# Mutational analysis of a minibinder against a Streptomyces UTRA domain-containing protein

The binder covers a surface of a Streptomyces UTRA domain-containing protein where a helical segment lies beside several strands, mixing nonpolar side chains with charged ones. The binder is a 93-residue miniprotein that meets this surface with its first two helices.

Target sequence: MRALTQDIAIEDNAPYYLLEVTRQPGQKDEITEDVMSGAAVREAIVLELAVGTGEIEQNDPSEVVVRWTHRGQTTRSCTYSKVC

Starting binder sequence: SEEDFRFELQEAVFGMRRRVRQAAKGLDPEDKEEIDRRLREFTRNAAEIARRASGVEPGSPEAQALLEELKESAKRFHDEIIAEIERRKRRAA

Predicted structure:
Amino acid sequence: MRALTQDIAIEDNAPYYLLEVTRQPGQKDEITEDVMSGAAVREAIVLELAVGTGEIEQNDPSEVVVRWTHRGQTTRSCTYSKVC
Amino acid sequence: SEEDFRFELQEAVFGMRRRVRQAAKGLDPEDKEEIDRRLREFTRNAAEIARRASGVEPGSPEAQALLEELKESAKRFHDEIIAEIERRKRRAA
Repeated sequence: MRALTQDIAIEDNAPYYLLEVTRQPGQKDEITEDVMSGAAVREAIVLELAVGTGEIEQNDPSEVVVRWTHRGQTTRSCTYSKVC
Repeated sequence: SEEDFRFELQEAVFGMRRRVRQAAKGLDPEDKEEIDRRLREFTRNAAEIARRASGVEPGSPEAQALLEELKESAKRFHDEIIAEIERRKRRAA
């Protein structure tokens, strides 16, 4: 049996910039920003995929995007961009 | 529905996480690291509750009890961590 594994492309020793956008009905989109180590980003993404409907939308070393949807609409996205 | 149930679970966890990150802005690096550590610990525990909930029928009394457990745990953690963040900000001022 072939093991199919999607590896999260985060580089553990690099710093990443988080941009989190949350859409709430009747309000402006809310933006949260942070700087995280790659190791912390990897742990966060694993939990984001385990708890809800979050799916990886983009997965490469420079940028990983996790997106949540509800009833066909994006309700939250987390963009982790490698800091050069 | 299952989609709505899963949405409630994720919002109980990640909604709180977002508000904690927002409240922690401005903490010095050592304090921020400690808050982040506590947040990671809570999130791991919440993920365990969510995994248990995924094994039960949506809308059942058992599923609702797990959702309420998660919501109450998140509320307690949020109140506790916000107070701790504010205390650390006062010390730094």

All structures and binding effects are computed by a model, and none is measured. Each candidate carries binder mutations made on the incumbent, the best design so far, and is compared with it.

## E to I at position 3 and R to I at position 6

Binder E3 rests on target H70 and hydrogen-bonds to the R71 backbone, while binder R6 bonds to the target G52 backbone and lies against T53. The candidate scores below the starting design. Neither isoleucine makes a firm contact, and binder D4 loses target H70 and R71. Removing side chains that can hydrogen-bond probably loosens this end of helix 1.

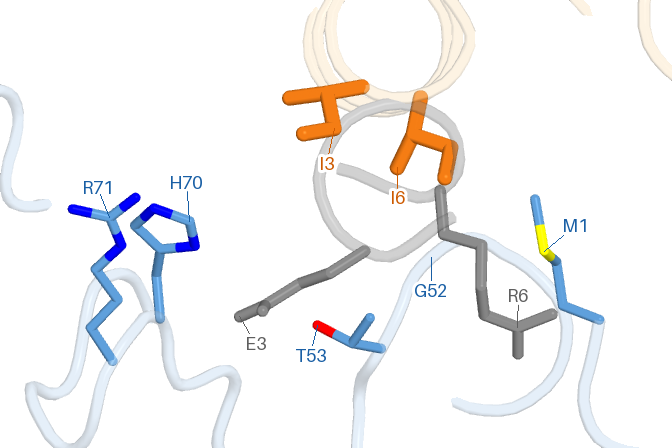
Binder E to I at position 3 and R to I at position 6 near target G52, T53, H70 and R71, with old side chains gray, new ones orange and target residues blue. Only one of the repeated predictions is pictured each time, with dashes for its possible hydrogen bonds; only those that persist from model to model count as bonds in the text.

## F to Y at position 14 and K to R at position 32

Binder F14 sits among target E48, V51, W68 and R76, and binder K32 forms a salt bridge with target D34. The result is a predicted loss. R32 keeps the bridge, while Y14 bonds to the E48 backbone but leaves V51. The added hydroxyl may pull the ring from its nonpolar contact.

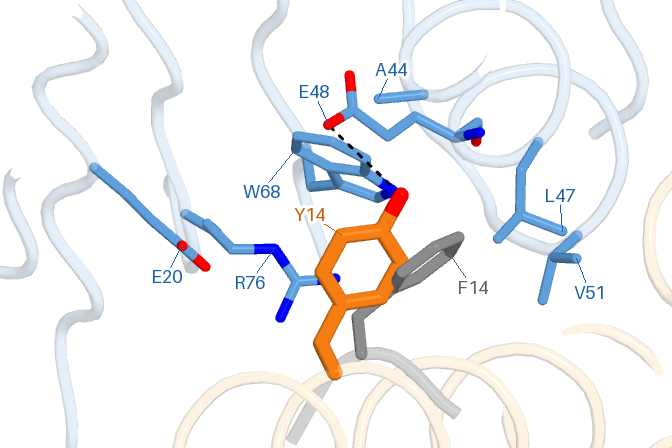
Binder F to Y at position 14, with target E48, V51, W68 and R76.

## D to Q at position 4 and R to K at position 17

Binder D4 hydrogen-bonds to target H70 and pairs with R71, and binder R17 pairs with target E48. These mutations are computed to be unfavorable. Neither new residue holds a steady contact, and the binder shifts. Glutamine lacks the charge that complements R71, a plausible cause, although the two effects are not separated.

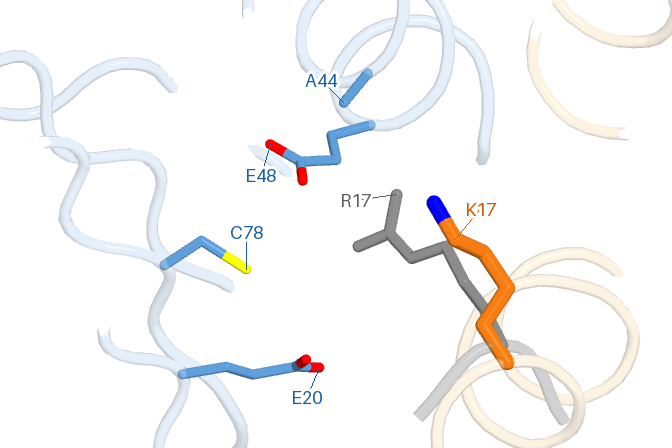
Binder R to K at position 17, with target E20, A44 and E48.

## D to S at position 4, Q to R at position 10 and F to M at position 14

Alongside the D4 and F14 contacts above, binder Q10 touches target G52 and W68 and hydrogen-bonds to T53. The candidate scores below the incumbent. The binder moves, S4 finds no partner, and M14 loses V51 and W68. R10 bonds to target T75 but approaches the like-charged R76. Any of these changes could contribute.

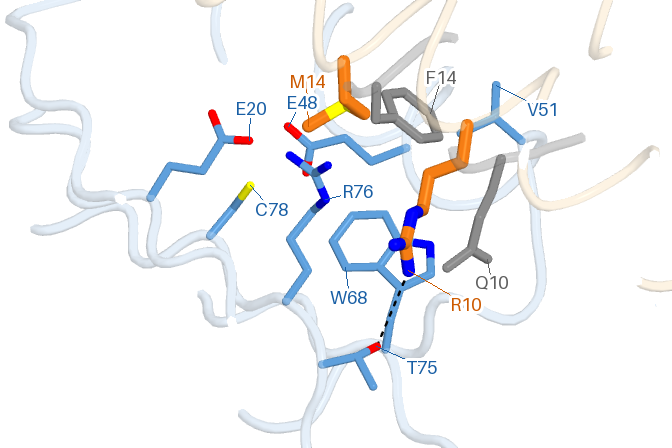
Binder Q to R at position 10 and F to M at position 14, with target V51, W68, T75 and R76.

## A to V at position 50 and F to S at position 77

Binder A50 touches target V51, whereas binder F77, in helix 3, has no steady target contact. The pair gives a large predicted gain and becomes the incumbent. V50 still meets V51, and binder R18 and R40 gain contacts with target T22 and L47, respectively. Valine may fill the nonpolar contact better, but S77, though still off the interface, could act through the binder's fold.

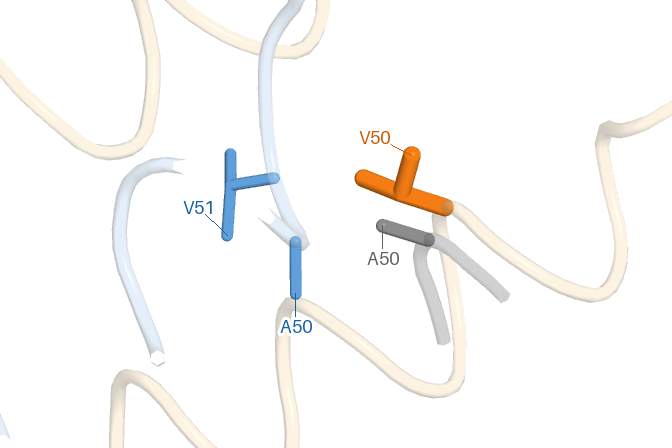
Binder A to V at position 50, with target A50 and V51.

## D to H at position 36, R to M at position 40 and H to Y at position 78

Binder D36 and H78 make no steady target contact here, while binder R40 lies against target E43 and L47 and forms a salt bridge with E43. This candidate scores above the incumbent and replaces it. H36 hydrogen-bonds to target D34, M40 trades the bridge for contact with A44, and Y78 remains off the interface. Removing an acid near D34 may help, though no mutation is tested alone.

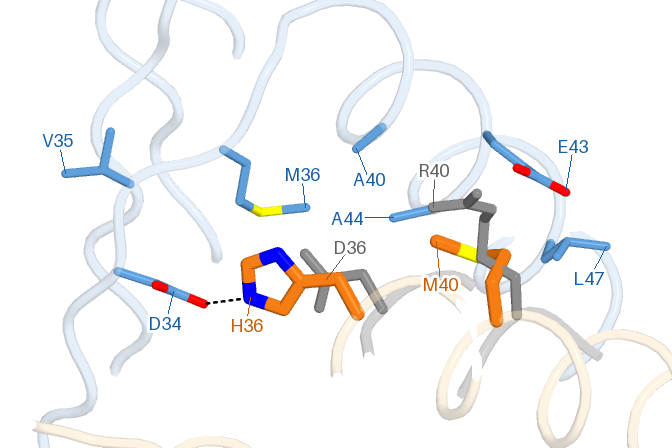
Binder D to H at position 36 and R to M at position 40, with target D34, E43, A44 and L47.

## R to V at position 17 and M to F at position 40

Binder R17 pairs with target E48 but lies near the positive R76, and binder M40 covers target E43, A44 and L47. A predicted gain follows, and both mutations are carried forward. V17 only grazes the target, binder R21 takes over the E48 bridge, and F40 extends to target A40. Less charge crowding near R76 or broader packing could account for the gain.

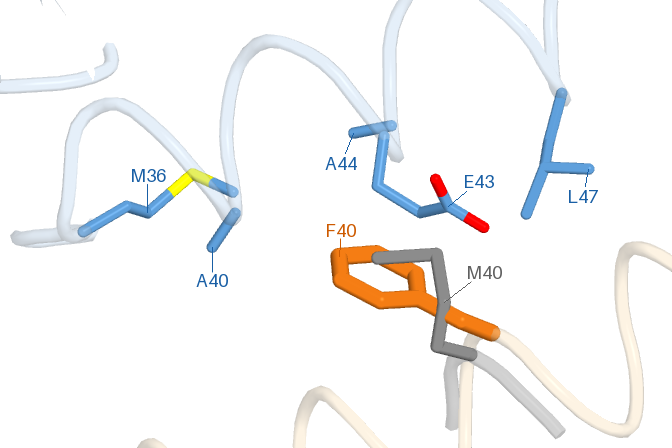
Binder M to F at position 40, with target A40, E43, A44 and L47.

## G to D at position 15 and F to R at position 40

Binder G15 has no steady partner, and F40 lies along the target helix. The candidate scores level with the incumbent, which is retained. D15 makes no lasting contact, while R40 keeps most of the packing and restores the E43 bridge. Arginine's long stem and charge apparently substitute for the ring.

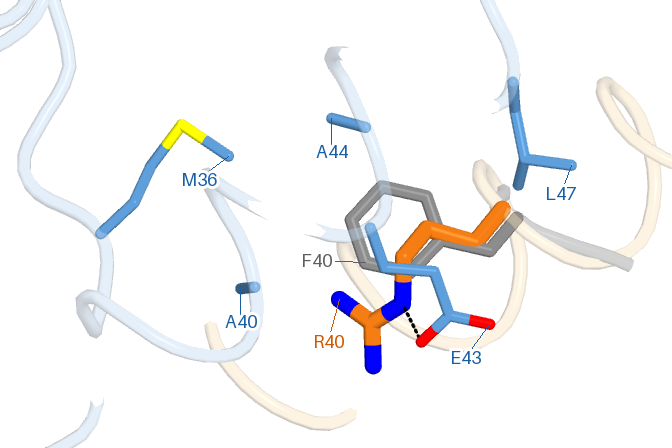
Binder F to R at position 40, with target A40, E43, A44 and L47.

## E to Q at position 3 and R to K at position 21

Binder E3 contacts target H70 and R71, while binder R21 touches target L18 and bridges to D34 and E48. Predicted binding is essentially unchanged, and the incumbent stays. Q3 keeps H70, and K21 keeps L18 while pairing with target E20. The several nearby acids probably accommodate either basic residue.

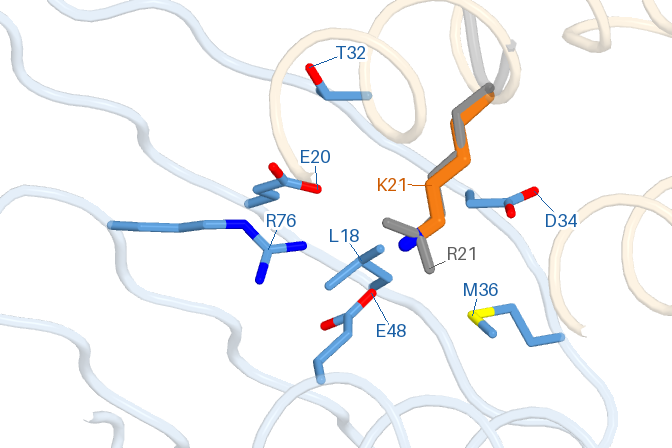
Binder R to K at position 21, with target L18, E20, D34 and E48.

## H to G at position 36 and F to R at position 40

Binder H36 bonds to target D34 and touches M36, near where binder F40 covers the target helix. The pair is computed to be neutral and is not adopted. G36 loses both contacts, and R40 again packs along the helix and pairs with E43. The histidine's contacts therefore seem dispensable, at least alongside R40.

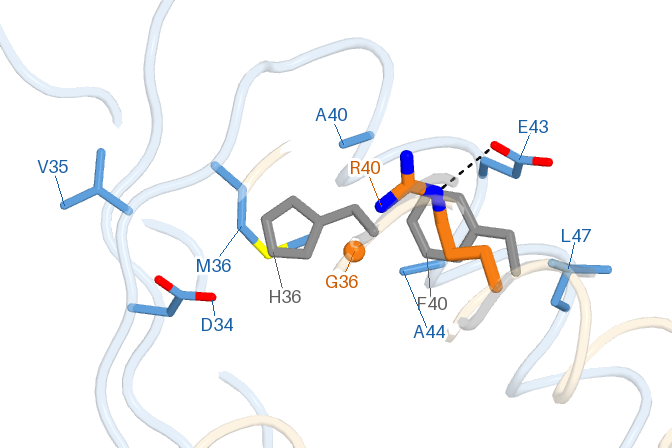
Binder H to G at position 36 and F to R at position 40, with target D34, M36, E43 and L47.

## F to L at position 14 and R to H at position 18

Binder F14 occupies its site by target W68, and binder R18 lies across target T22, E30 and T32, bonding to T22 and pairing with E30. The predicted loss is large. L14 keeps the same neighbors, whereas the shorter H18 bonds to target E20 and T32 and loses the E30 bridge. This suggests that arginine's reach and charge matter, though leucine may also fill its site less well.

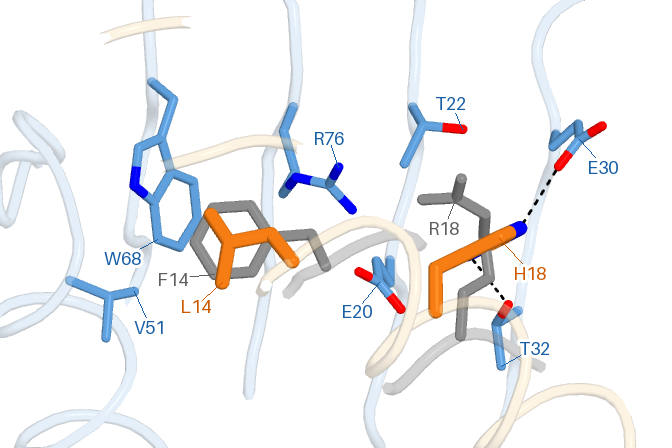
Binder F to L at position 14 and R to H at position 18, with target T22, E30, T32 and W68.

## F to D at position 14 and T to W at position 43

Binder F14 contacts target E48, V51, W68 and R76, and binder T43 touches target L47. The candidate scores below the incumbent. D14 pairs with R76 but gives up the other neighbors, while W43 spreads over target A44, L47 and E48. The new contacts probably cannot repay the loss of the phenyl ring.

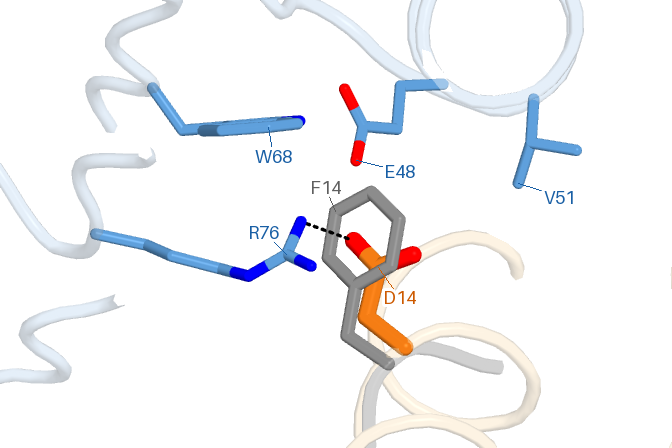
Binder F to D at position 14, with target E48, V51, W68 and R76.

## E to H at position 3 and E to N at position 33

Binder E3 meets target H70 and R71, and binder E33 hydrogen-bonds to target S37. The model finds no appreciable difference, so the incumbent stands. H3 only brushes H70 and N33 loses S37, suggesting that both original contacts are peripheral.

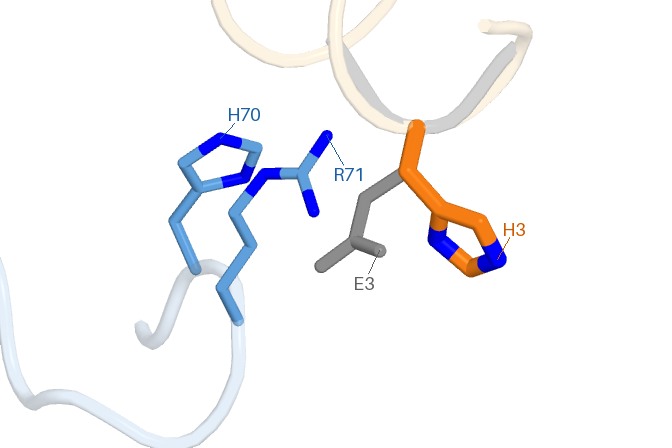
Binder E to H at position 3, with target H70 and R71.

## D to N at position 4, F to E at position 7 and E to D at position 33

Binder D4 engages target H70 and R71, binder F7 rests on target H70 and T75, and binder E33 bonds to target S37. The combination is computed to be strongly unfavorable. The model cannot place this binder reliably, so new contacts are unknown. Because position 33 tolerates asparagine, the lost charge at 4 and ring at 7 are the likelier causes.

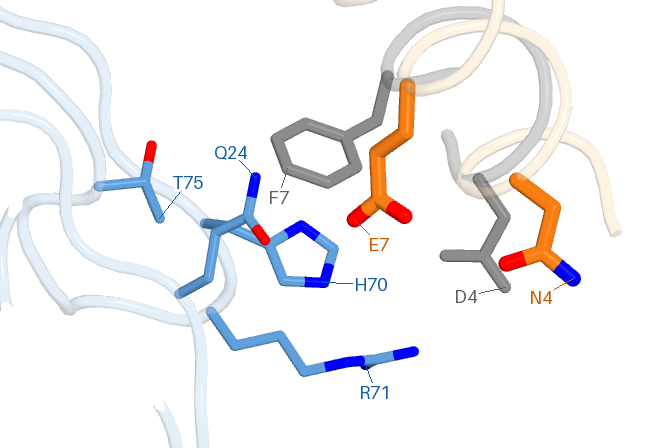
Binder D to N at position 4 and F to E at position 7, with target H70, R71 and T75.

## R to E at position 44 and A to G at position 47

Binder R44 pairs with target E43 and lies on L47, while binder A47 touches target A50. The candidate scores far below the incumbent. E44 and G47 make only glancing contacts, with target L47 and V51 respectively. Charge reversal removes the bridge on an acidic surface, and glycine may also destabilize helix 2.

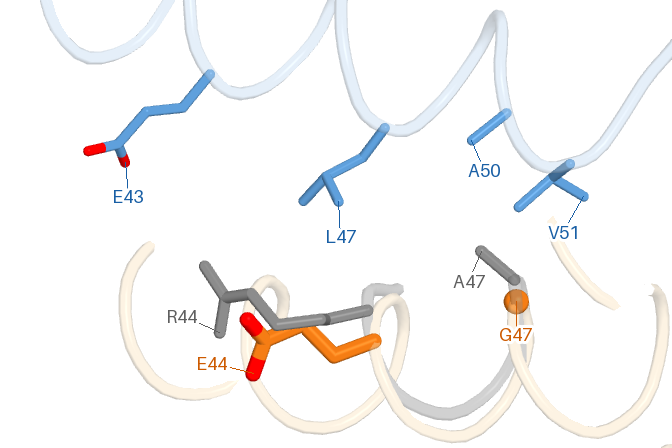
Binder R to E at position 44 and A to G at position 47, with target E43, L47, A50 and V51.

## V to A at position 13, E to L at position 33 and H to N at position 36

Binder V13 packs against target V51, binder E33 bonds to target S37, and binder H36 meets target D34 and M36. A large predicted loss results. A13 scarcely reaches V51, L33 has no partner, and N36 only skims target A40. Since positions 33 and 36 tolerate losing their contacts in other candidates, the smaller side chain at 13 is the leading suspect.

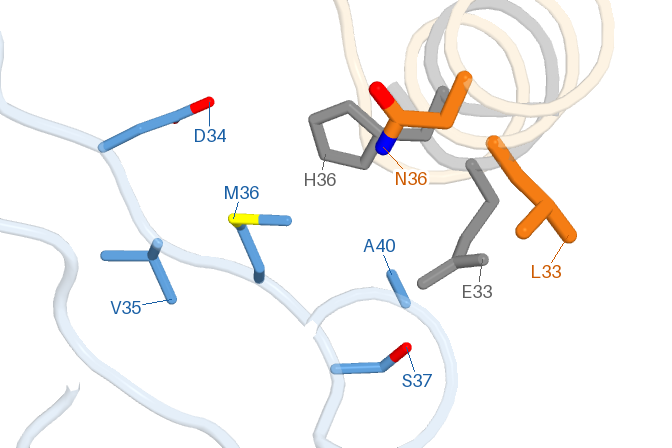
Binder E to L at position 33 and H to N at position 36, with target D34, M36, S37 and A40.

## F to E at position 14 and A to F at position 47

Binder F14 lies against target E48, V51, W68 and R76, and binder A47 against target A50. The mutations are computed to be unfavorable. F47 reaches target L47, E48 and V51. E14 pairs with R76 but loses V51 and W68 and approaches the target acids E20 and E48, so lost packing and repulsion probably outweigh the bridge.

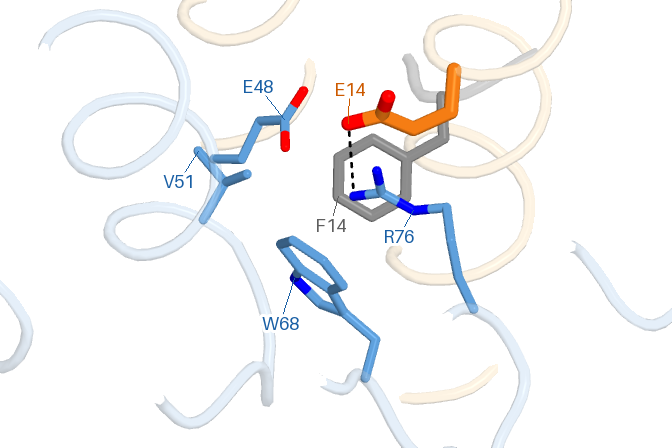
Binder F to E at position 14, with target E48, V51, W68 and R76.

## Final design and interface preferences

The best design scores far above the start and has a confidently predicted interface. It differs by V17, H36, F40, V50, S77 and Y78.

Final binder sequence: SEEDFRFELQEAVFGMVRRVRQAAKGLDPEDKEEIHRRLFEFTRNAAEIVRRASGVEPGSPEAQALLEELKESAKRSYDEIIAEIERRKRRAA

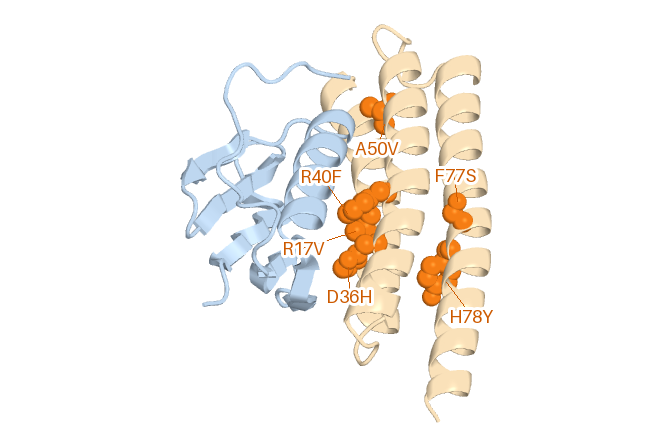
The final complex, with the target pale blue, the binder pale orange and side chains that differ from the start as orange spheres.

The predictions favor a nonpolar center, with binder F14 among target E48, V51, W68 and R76, and valines at binder positions 13 and 50 against target V51. Around it, they favor binder D4 at target H70 and R71, F7 on H70 and T75, Q10 beside G52 and T53, and arginines at 18 and 44 reaching target E30 and E43. Binder position 40 accepts phenylalanine or arginine along the target helix, position 21 accepts either arginine or lysine, and positions 3, 33 and 36 appear more permissive.

Every candidate that replaces F14 or D4 shows a predicted loss. The predictions also argue against shrinking V13, shortening R18, placing an acid at 7 or 44, and putting glycine at 47. Because all candidates combine mutations, these assignments to single positions remain inferences.